The antibody Fv described here covers a stretch of β-sheet on the ribosome hibernation promoting factor from Bacteroidota, together with adjoining loops and one side of a helix. All structures are modeled, and every binding effect is a prediction drawn from them rather than a measurement.

Target: MKVHTEAVQFKADQKLINFIEKRLAKMEQYFDRIIEARVILKLENSGQIKDKVAEVSLSVPGDTIFVKETNKSFEASIDGAADALKRQLLKYKEKVKGY

Starting Fv: VH: QVQLQQSGPRLVRPSQTLSLTCAISGDSIRTTKYGWSWIRQSPSRGLEWLGRTYYAGRIVNDYAVSVKSRITVNPDTSRNQFTLQLNSVTPEDTALYYCARINLGFFKPLFDYWGQGTLVTVSS VL: QSALTQPASVSGSPGQSITISCTGTSSDIGLNYLVSWYQQHPDKAPKVLLYDRNKRPSGVSSRFSGSKSGNTASLTISGLQAEDQADYHCSSYVFGPVWVFGGGTKLTVL

Backbone model:
Amino acid sequence: MKVHTEAVQFKADQKLINFIEKRLAKMEQYFDRIIEARVILKLENSGQIKDKVAEVSLSVPGDTIFVKETNKSFEASIDGAADALKRQLLKYKEKVKGY
Amino acid sequence: QVQLQQSGPRLVRPSQTLSLTCAISGDSIRTTKYGWSWIRQSPSRGLEWLGRTYYAGRIVNDYAVSVKSRITVNPDTSRNQFTLQLNSVTPEDTALYYCARINLGFFKPLFDYWGQGTLVTVSS
Amino acid sequence: QSALTQPASVSGSPGQSITISCTGTSSDIGLNYLVSWYQQHPDKAPKVLLYDRNKRPSGVSSRFSGSKSGNTASLTISGLQAEDQADYHCSSYVFGPVWVFGGGTKLTVL
């Protein structure tokens, strides 16, 4: 699965990019027809501790699954996104396979 | 190039079923790259997506919540066309109906080819 | 009843720039970058103008640009021309699938 990562108005270091790719690669365990993933990383200027935003989308046949998580680190946001993506992938899998 | 040609009646009475057909040329309804949708347009509600049919290992249909209990979209692979059936219509279903092709997958949930439109009036 | 709010009309003179807004919620426009704009001339079907908030399909003039901030997407038309006189519709896409459209904006070129 191809993962495209974009950081808005900053540069994401390679460790973070590798973490994202490794974590999202696990989504293929839940559904084998994921076409690609896109990740947008943003810093929210709110003065709050949780200001690291991850917008993650997975392209599947006939739909695109979107989640948005905000946390005190991008890694924590990606972890939360992965949990939400797993739930939605399993739901999508049931729809296209018809049980 | 891809063309979508619509046909069907323009006047339907309340409580009856609205039926429209969209014939596809320049592409195949059997493709896994695209889906086939119905969208309507009225002055009061603007553009409104109604439903689609596509192939993803099997025929899959998705319908808008607002019409889910009344709508059926059927592909006809032998004629390379698809139909809209909307049951139990009321005057609120009066609209300009379009068929449209939808790209499937990432970066592509957009309607790139449209039929010519069919104005359907629901009136006694 | 559109879920996305657009101004009913906008006007401009040839050569000027105009901007059309499209306001939704954190559950649609604010959720992701999948915002599209459609141009519709009288008695014609809509045509894709922008997708992914700011990307142009092949054949669409660079005079059309898009942006998004929070729950509001914007279409900007620079170097306004007479043929730009049309209706403009925004849309947002959400998993389900769900398409949410604006009510449309009529652009008049004076």

Binder residues carry the prefix H: (heavy chain) or L: (light chain), and target residues carry none. Numbering is sequential along each chain. Each mutant is made from and compared with the reference, the best design so far.

The first mutant changes L:phenylalanine 95 to leucine in CDR-L3, where the ring lies against Asp63, Thr64, Ile65, Gln88 and Tyr92. In the models, this appears to compromise binding, and phenylalanine stays. Leucine cannot be placed reliably, so a need for a broad ring between strand and helix is only an inference.

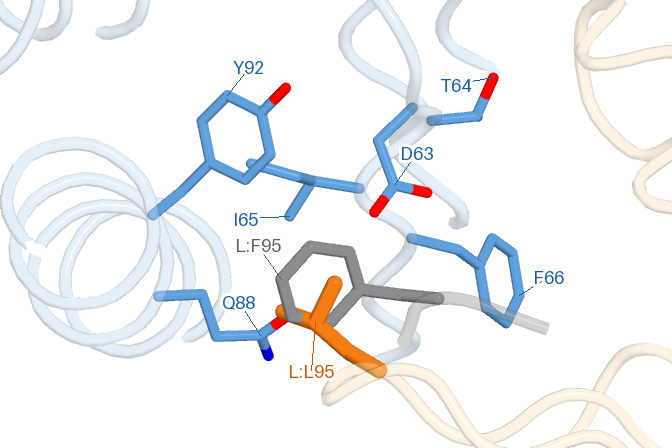
L:phenylalanine 95 (gray) to leucine (orange), with target residues including Asp63, Ile65 and Tyr92 in blue. Only one of the repeated predictions is pictured each time, with dashes for its possible hydrogen bonds; a bond that most other predictions lack is treated as absent in the text.

The next combines H:valine 60 to isoleucine in CDR-H2 with H:phenylalanine 106 to proline in CDR-H3. The valine has no lasting contact, while the phenylalanine rests on Glu36, Arg38, Ser57 and Ser59 and hydrogen-bonds to Ser59 through its backbone. Placed in the reference, the pair shifts predicted binding favorably, and both are kept. H:Ile60 reaches Lys95 and Val96, and H:Pro106 meets Ile35 and Glu36. H:Phe107 gains Glu36 and Ser59, and L:Asp52 forms a salt bridge with Arg38, although L:Phe95 loses its helix contacts. Longer aliphatic reach and a resettled CDR-H3 may both contribute.

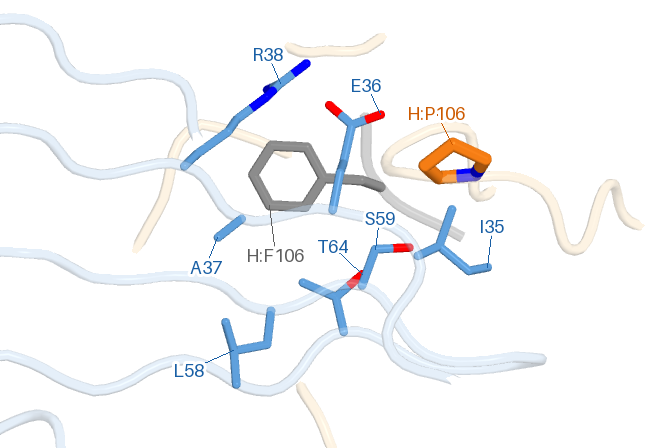
H:phenylalanine 106 to proline, beside Ile35, Glu36 and Ser59.

H:phenylalanine 107 to alanine is paired with L:leucine 31 to arginine in CDR-L1. The ring spans Glu36, Arg38, Ser57, Ser59 and Thr64, and the leucine touches Phe66. Predicted binding after these substitutions is reduced, and neither is kept. L:Arg31 still meets Phe66, whereas H:Ala107 only grazes Arg38 and Ser59. Lost coverage of the sheet is the likelier cause, though it is not isolated.

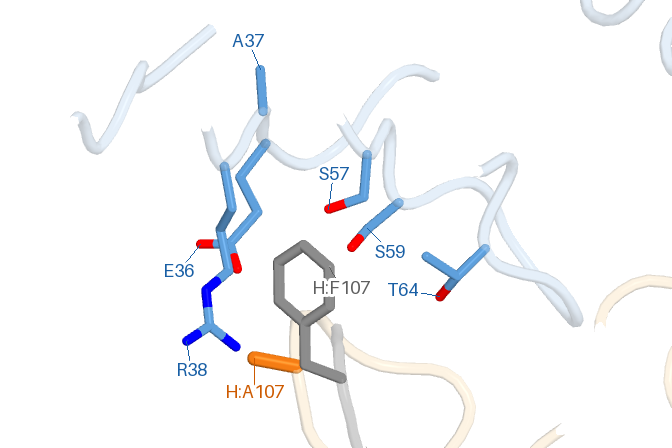
H:phenylalanine 107 to alanine, beside Glu36, Arg38 and Ser59.

H:proline 106 to asparagine replaces the residue lying on Ile35 and Glu36. Given this substitution, the Fv is expected to bind about as well, and the reference stands. The amide hydrogen-bonds to Glu36, which may offset the lost packing.

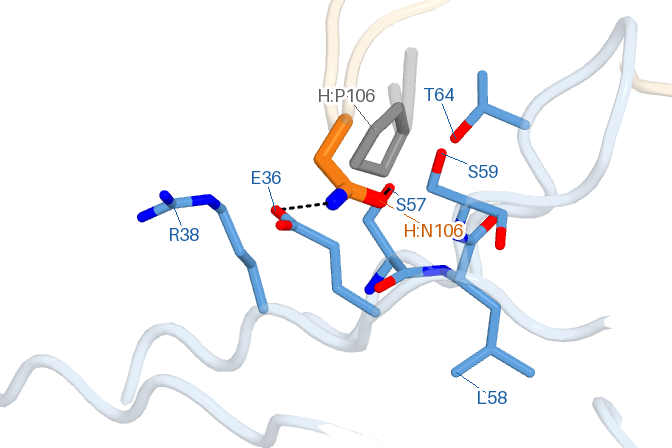
H:proline 106 to asparagine near Glu36 and Ser59, with the earlier binder superimposed on the new pose.

L:glycine 96 to lysine alters a CDR-L3 residue whose backbone hydrogen-bonds to Asp63 and Lys95. In this mutant, modeled recognition of the target is intact but no better, so glycine stays. The lysine finds no stable partner, and L:Tyr93 loses its hydrogen bond to the Thr64 backbone. The contacts do not explain why these losses are tolerated.

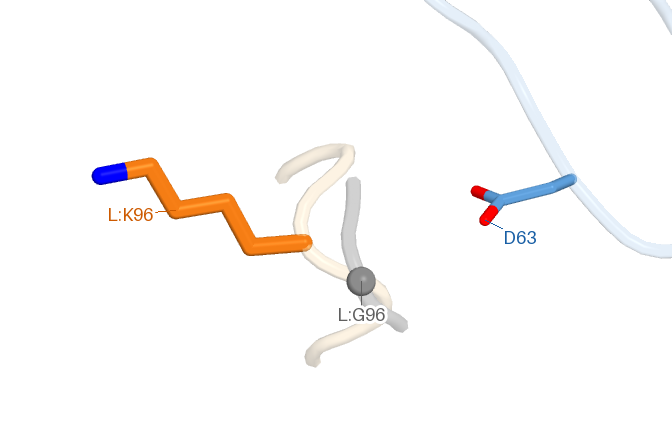
L:glycine 96 to lysine, beside Asp63.

L:glycine 96 to asparagine concerns the same backbone bonds to Asp63 and Lys95. Incorporating it is predicted to leave affinity about level, and it is not adopted. The asparagine makes no persistent contact, but H:Arg52 gains a salt bridge with Asp63, perhaps balancing lost contacts at Ile35, Thr64 and Val96.

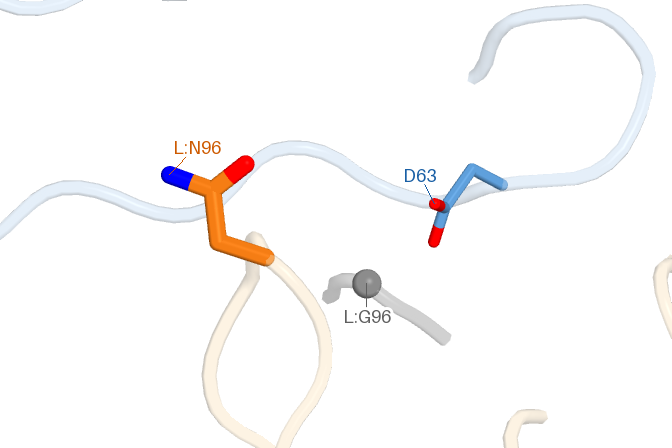
L:glycine 96 to asparagine, beside Asp63.

H:proline 106 to phenylalanine comes with L:proline 97 to glycine. The former proline sits on Ile35 and Glu36, and the latter brushes Asp63 and Lys95. By computation, the pair appears neutral, and both prolines remain. H:Phe106 contacts Glu36, and L:Gly97 skims Asp63. Restoring the original ring at no evident cost suggests that position 106 does not require proline.

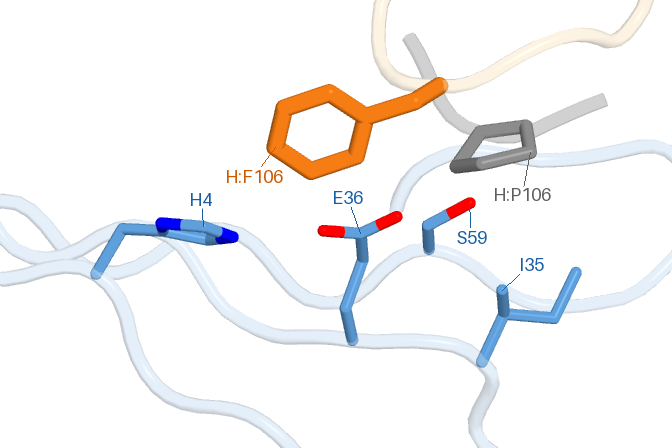
H:proline 106 to phenylalanine, beside Ile35, Glu36 and Ser59.

L:proline 97 to asparagine changes only the residue lightly touching Asp63 and Lys95. Introduced into the reference, it shifts predicted binding unfavorably and is dropped. The amide hydrogen-bonds to Asp63, but L:Asn32 leaves Phe66 and L:Tyr93 loses its bond to Thr64. The new bond may come at the expense of the fit of neighboring residues.

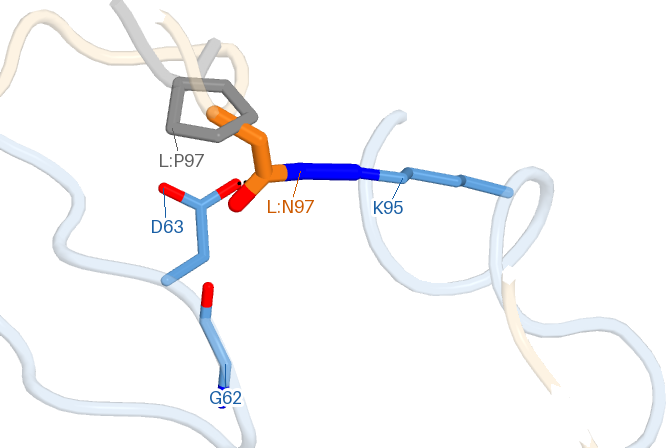
L:proline 97 to asparagine, beside Gly62, Asp63 and Lys95.

H:alanine 56 to phenylalanine enlarges a CDR-H2 residue in glancing contact with Arg33, Pro61, Tyr92 and Val96. Computed binding after this substitution is improved, and the mutant becomes the reference. The ring settles against Phe31, Arg33, Pro61 and Val96, probably filling a largely nonpolar recess that a methyl group leaves open. Elsewhere, L:Tyr33 gains a hydrogen bond to Lys42.

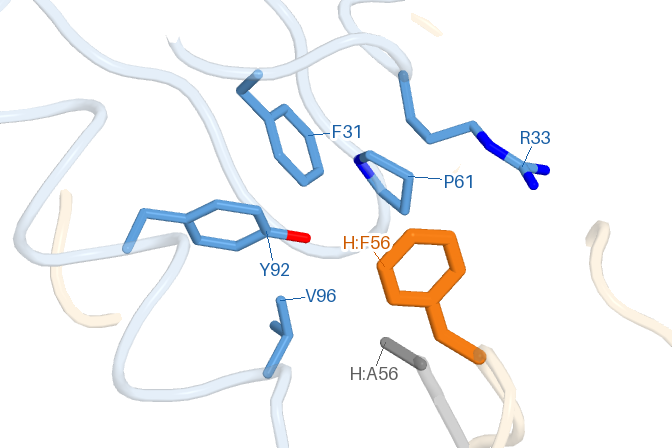
H:alanine 56 to phenylalanine, among Phe31, Arg33, Pro61 and Val96.

Nearby, H:tyrosine 54 to tryptophan replaces a ring resting on Gly62. With this substitution, the Fv is expected to bind better, and it is carried forward. The indole covers Pro61 as well as Gly62. Its wider face plausibly suits a loop that offers a proline ring and exposed backbone.

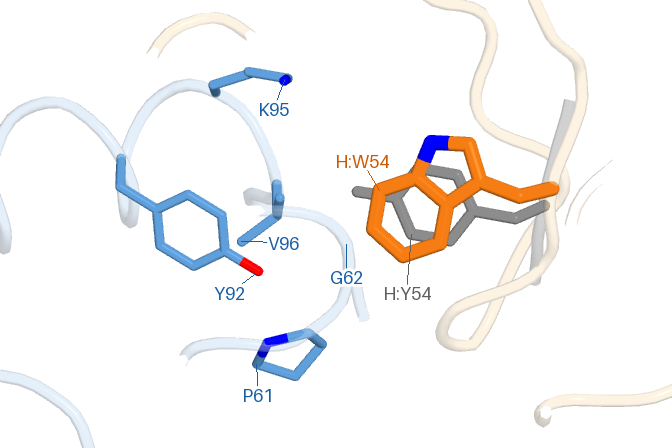
H:tyrosine 54 to tryptophan, beside Pro61 and Gly62.

H:phenylalanine 56 to isoleucine exchanges the ring that now contacts Arg33, Pro61, Val96 and Tyr99. In this mutant, predicted recognition is far poorer, and phenylalanine stays. Isoleucine keeps the other partners but misses Arg33, while L:Tyr93 loses packing against Asp63 and Thr64 and its bond to the latter. The recess seems to need the reach and flat face of a ring, which can lie along an arginine, beyond hydrophobicity alone.

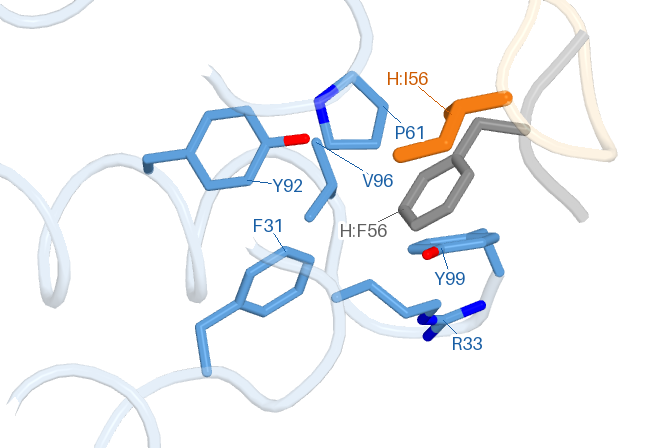
H:phenylalanine 56 to isoleucine, among Arg33, Pro61, Val96 and Tyr99.

H:proline 106 to leucine is combined with L:glycine 96 to asparagine, at residues that respectively touch Ile35 and Glu36 and bond to Asp63 and Lys95. Incorporating both is predicted to reduce affinity, and neither is retained. H:Leu106 keeps only Glu36, and L:Asn96 merely skirts Asp63, Lys91 and Lys95. Since this asparagine is neutral in an earlier reference, the cost could lie in the leucine, the pairing or the changed background.

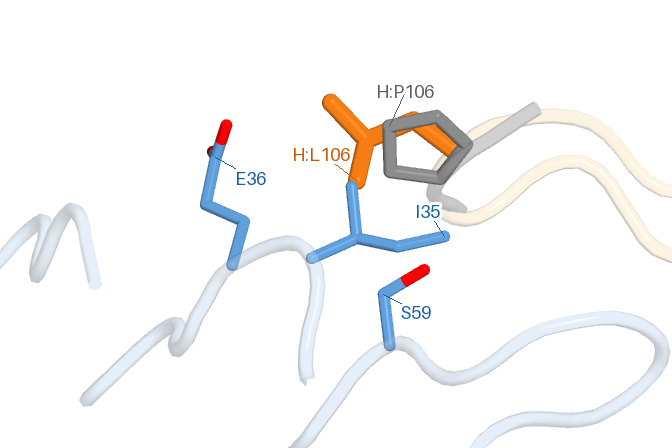
H:proline 106 to leucine, beside Ile35, Glu36 and Ser59.

H:phenylalanine 107 to tyrosine accompanies L:tyrosine 93 to asparagine. The phenylalanine lies across the sheet, and the light-chain tyrosine both touches and hydrogen-bonds to Asp63 and Thr64. In the models, the pair appears neutral, leaving the reference in place. H:Tyr107 holds Glu36 and Arg38, while L:Asn93 disengages. An aromatic ring at 107 may suffice and the L:Tyr93 bonds may be dispensable, unless opposing effects cancel.

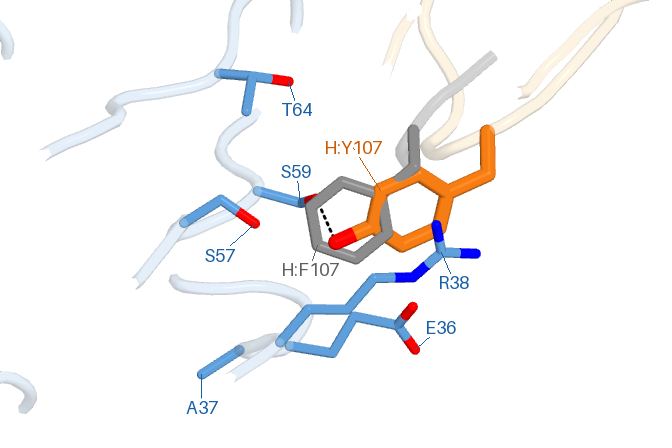
H:phenylalanine 107 to tyrosine, beside Glu36, Arg38 and Ser59.

H:phenylalanine 107 to valine changes only the ring over Glu36, Arg38, Ser57, Ser59 and Thr64. Placed in the reference, it shifts computed binding unfavorably and is set aside. Valine makes no sustained contact, and L:Tyr33 leaves Ile40. Like alanine, it is probably too short to cover the sheet.

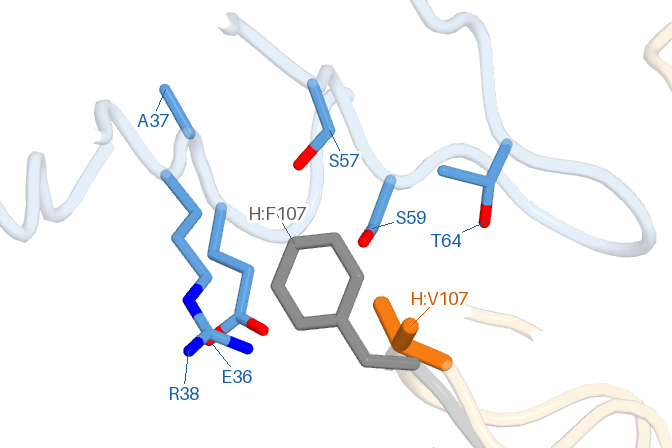
H:phenylalanine 107 to valine, beside Arg38, Ser57 and Thr64.

L:leucine 31 to valine shortens a side chain that leans on Phe66. Predicted binding after this substitution is essentially unchanged, and leucine remains. Valine also reaches Phe66, as arginine does, suggesting that this contact demands no particular shape.

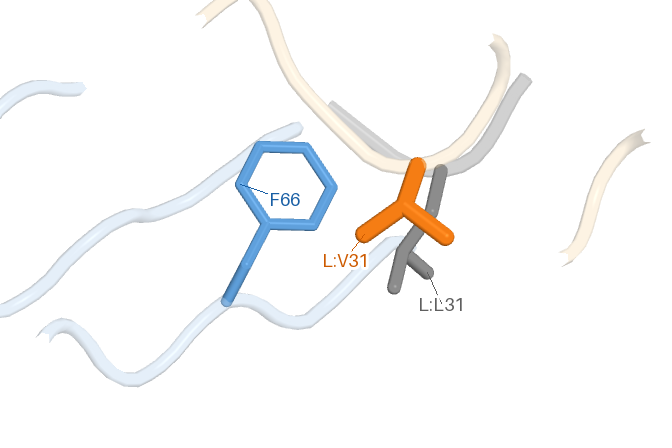
L:leucine 31 to valine, beside Phe66.

L:glycine 96 to arginine adds a long side chain where the backbone bonds to Asp63 and Lys95. Given this substitution, the Fv is expected to bind less well, so glycine stays. Arginine lies against Asp63, Ile65 and Tyr92, but the backbone bonds disappear and L:Phe95 loses Asp63. Lysine and asparagine shed those bonds without penalty in an earlier reference, so crowding by arginine or the different background may be responsible.

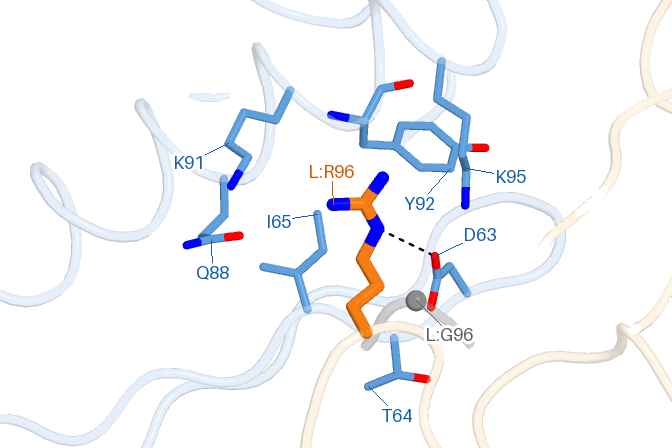
L:glycine 96 to arginine, among Asp63, Ile65, Tyr92 and Lys95.

L:proline 97 to asparagine recurs in the current reference, where the proline rests on Asp63. Modeled recognition in this mutant is again poorer, and proline is retained. The asparagine only brushes Gly62, Asp63 and Lys95, while L:Phe95 loses Thr64 and Tyr92 and L:Tyr93 loses its bond to Thr64. Asparagine seems to unsettle the loop in a way that glycine, in its paired mutant, does not.

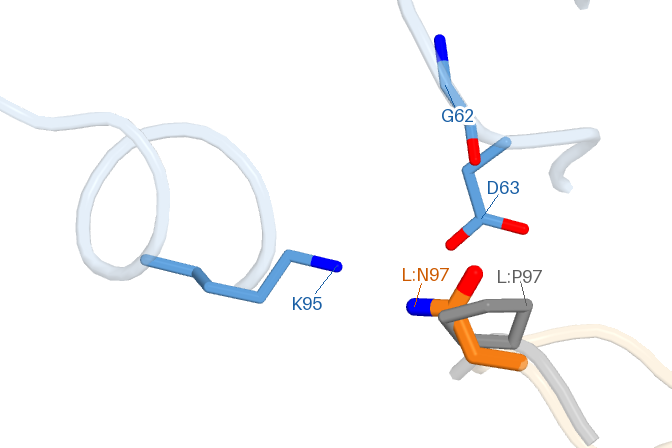
L:proline 97 to asparagine, near Gly62, Asp63 and Lys95.

The best design overall carries H:tyrosine 54 to tryptophan, H:alanine 56 to phenylalanine, H:valine 60 to isoleucine and H:phenylalanine 106 to proline. It is predicted to bind far better than the starting Fv, with a confidently modeled interface.

Best design: VH: QVQLQQSGPRLVRPSQTLSLTCAISGDSIRTTKYGWSWIRQSPSRGLEWLGRTWYFGRIINDYAVSVKSRITVNPDTSRNQFTLQLNSVTPEDTALYYCARINLGPFKPLFDYWGQGTLVTVSS VL: QSALTQPASVSGSPGQSITISCTGTSSDIGLNYLVSWYQQHPDKAPKVLLYDRNKRPSGVSSRFSGSKSGNTASLTISGLQAEDQADYHCSSYVFGPVWVFGGGTKLTVL

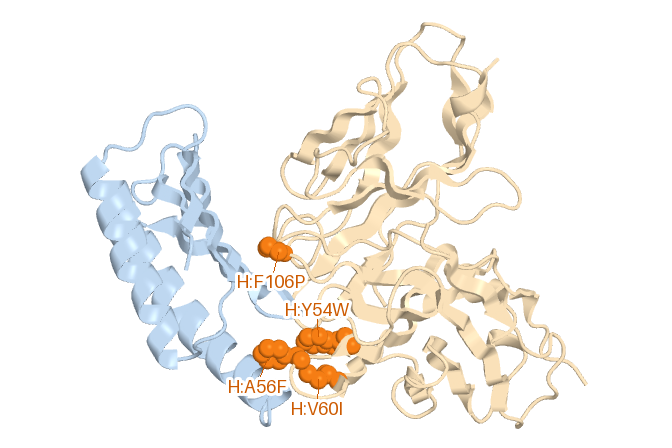
The whole complex, with the target pale blue, the binder pale orange and side chains that differ from the start as orange spheres.

Against this target, the predictions favor broad aromatic side chains at the positions that carry the interface: H:Trp54 over Pro61 and Gly62, H:Phe56 among Arg33, Pro61 and Val96, H:Phe107 across the sheet at Glu36 and Arg38, and L:Phe95 between strand and helix. Around them, the favored design places H:Ile60 against Val96, H:Asp62 opposite Lys95 and L:Asp52 opposite Arg38, although none of these is tested alone. There is more latitude at H:106, which accepts proline or asparagine, and at L:31, which accepts leucine or valine. Nothing tried improves on L:Gly96 or L:Pro97. The predictions disfavor arginine at L:96, asparagine at L:97, and smaller aliphatic residues in place of the rings at L:95, H:107 and, above all, H:56.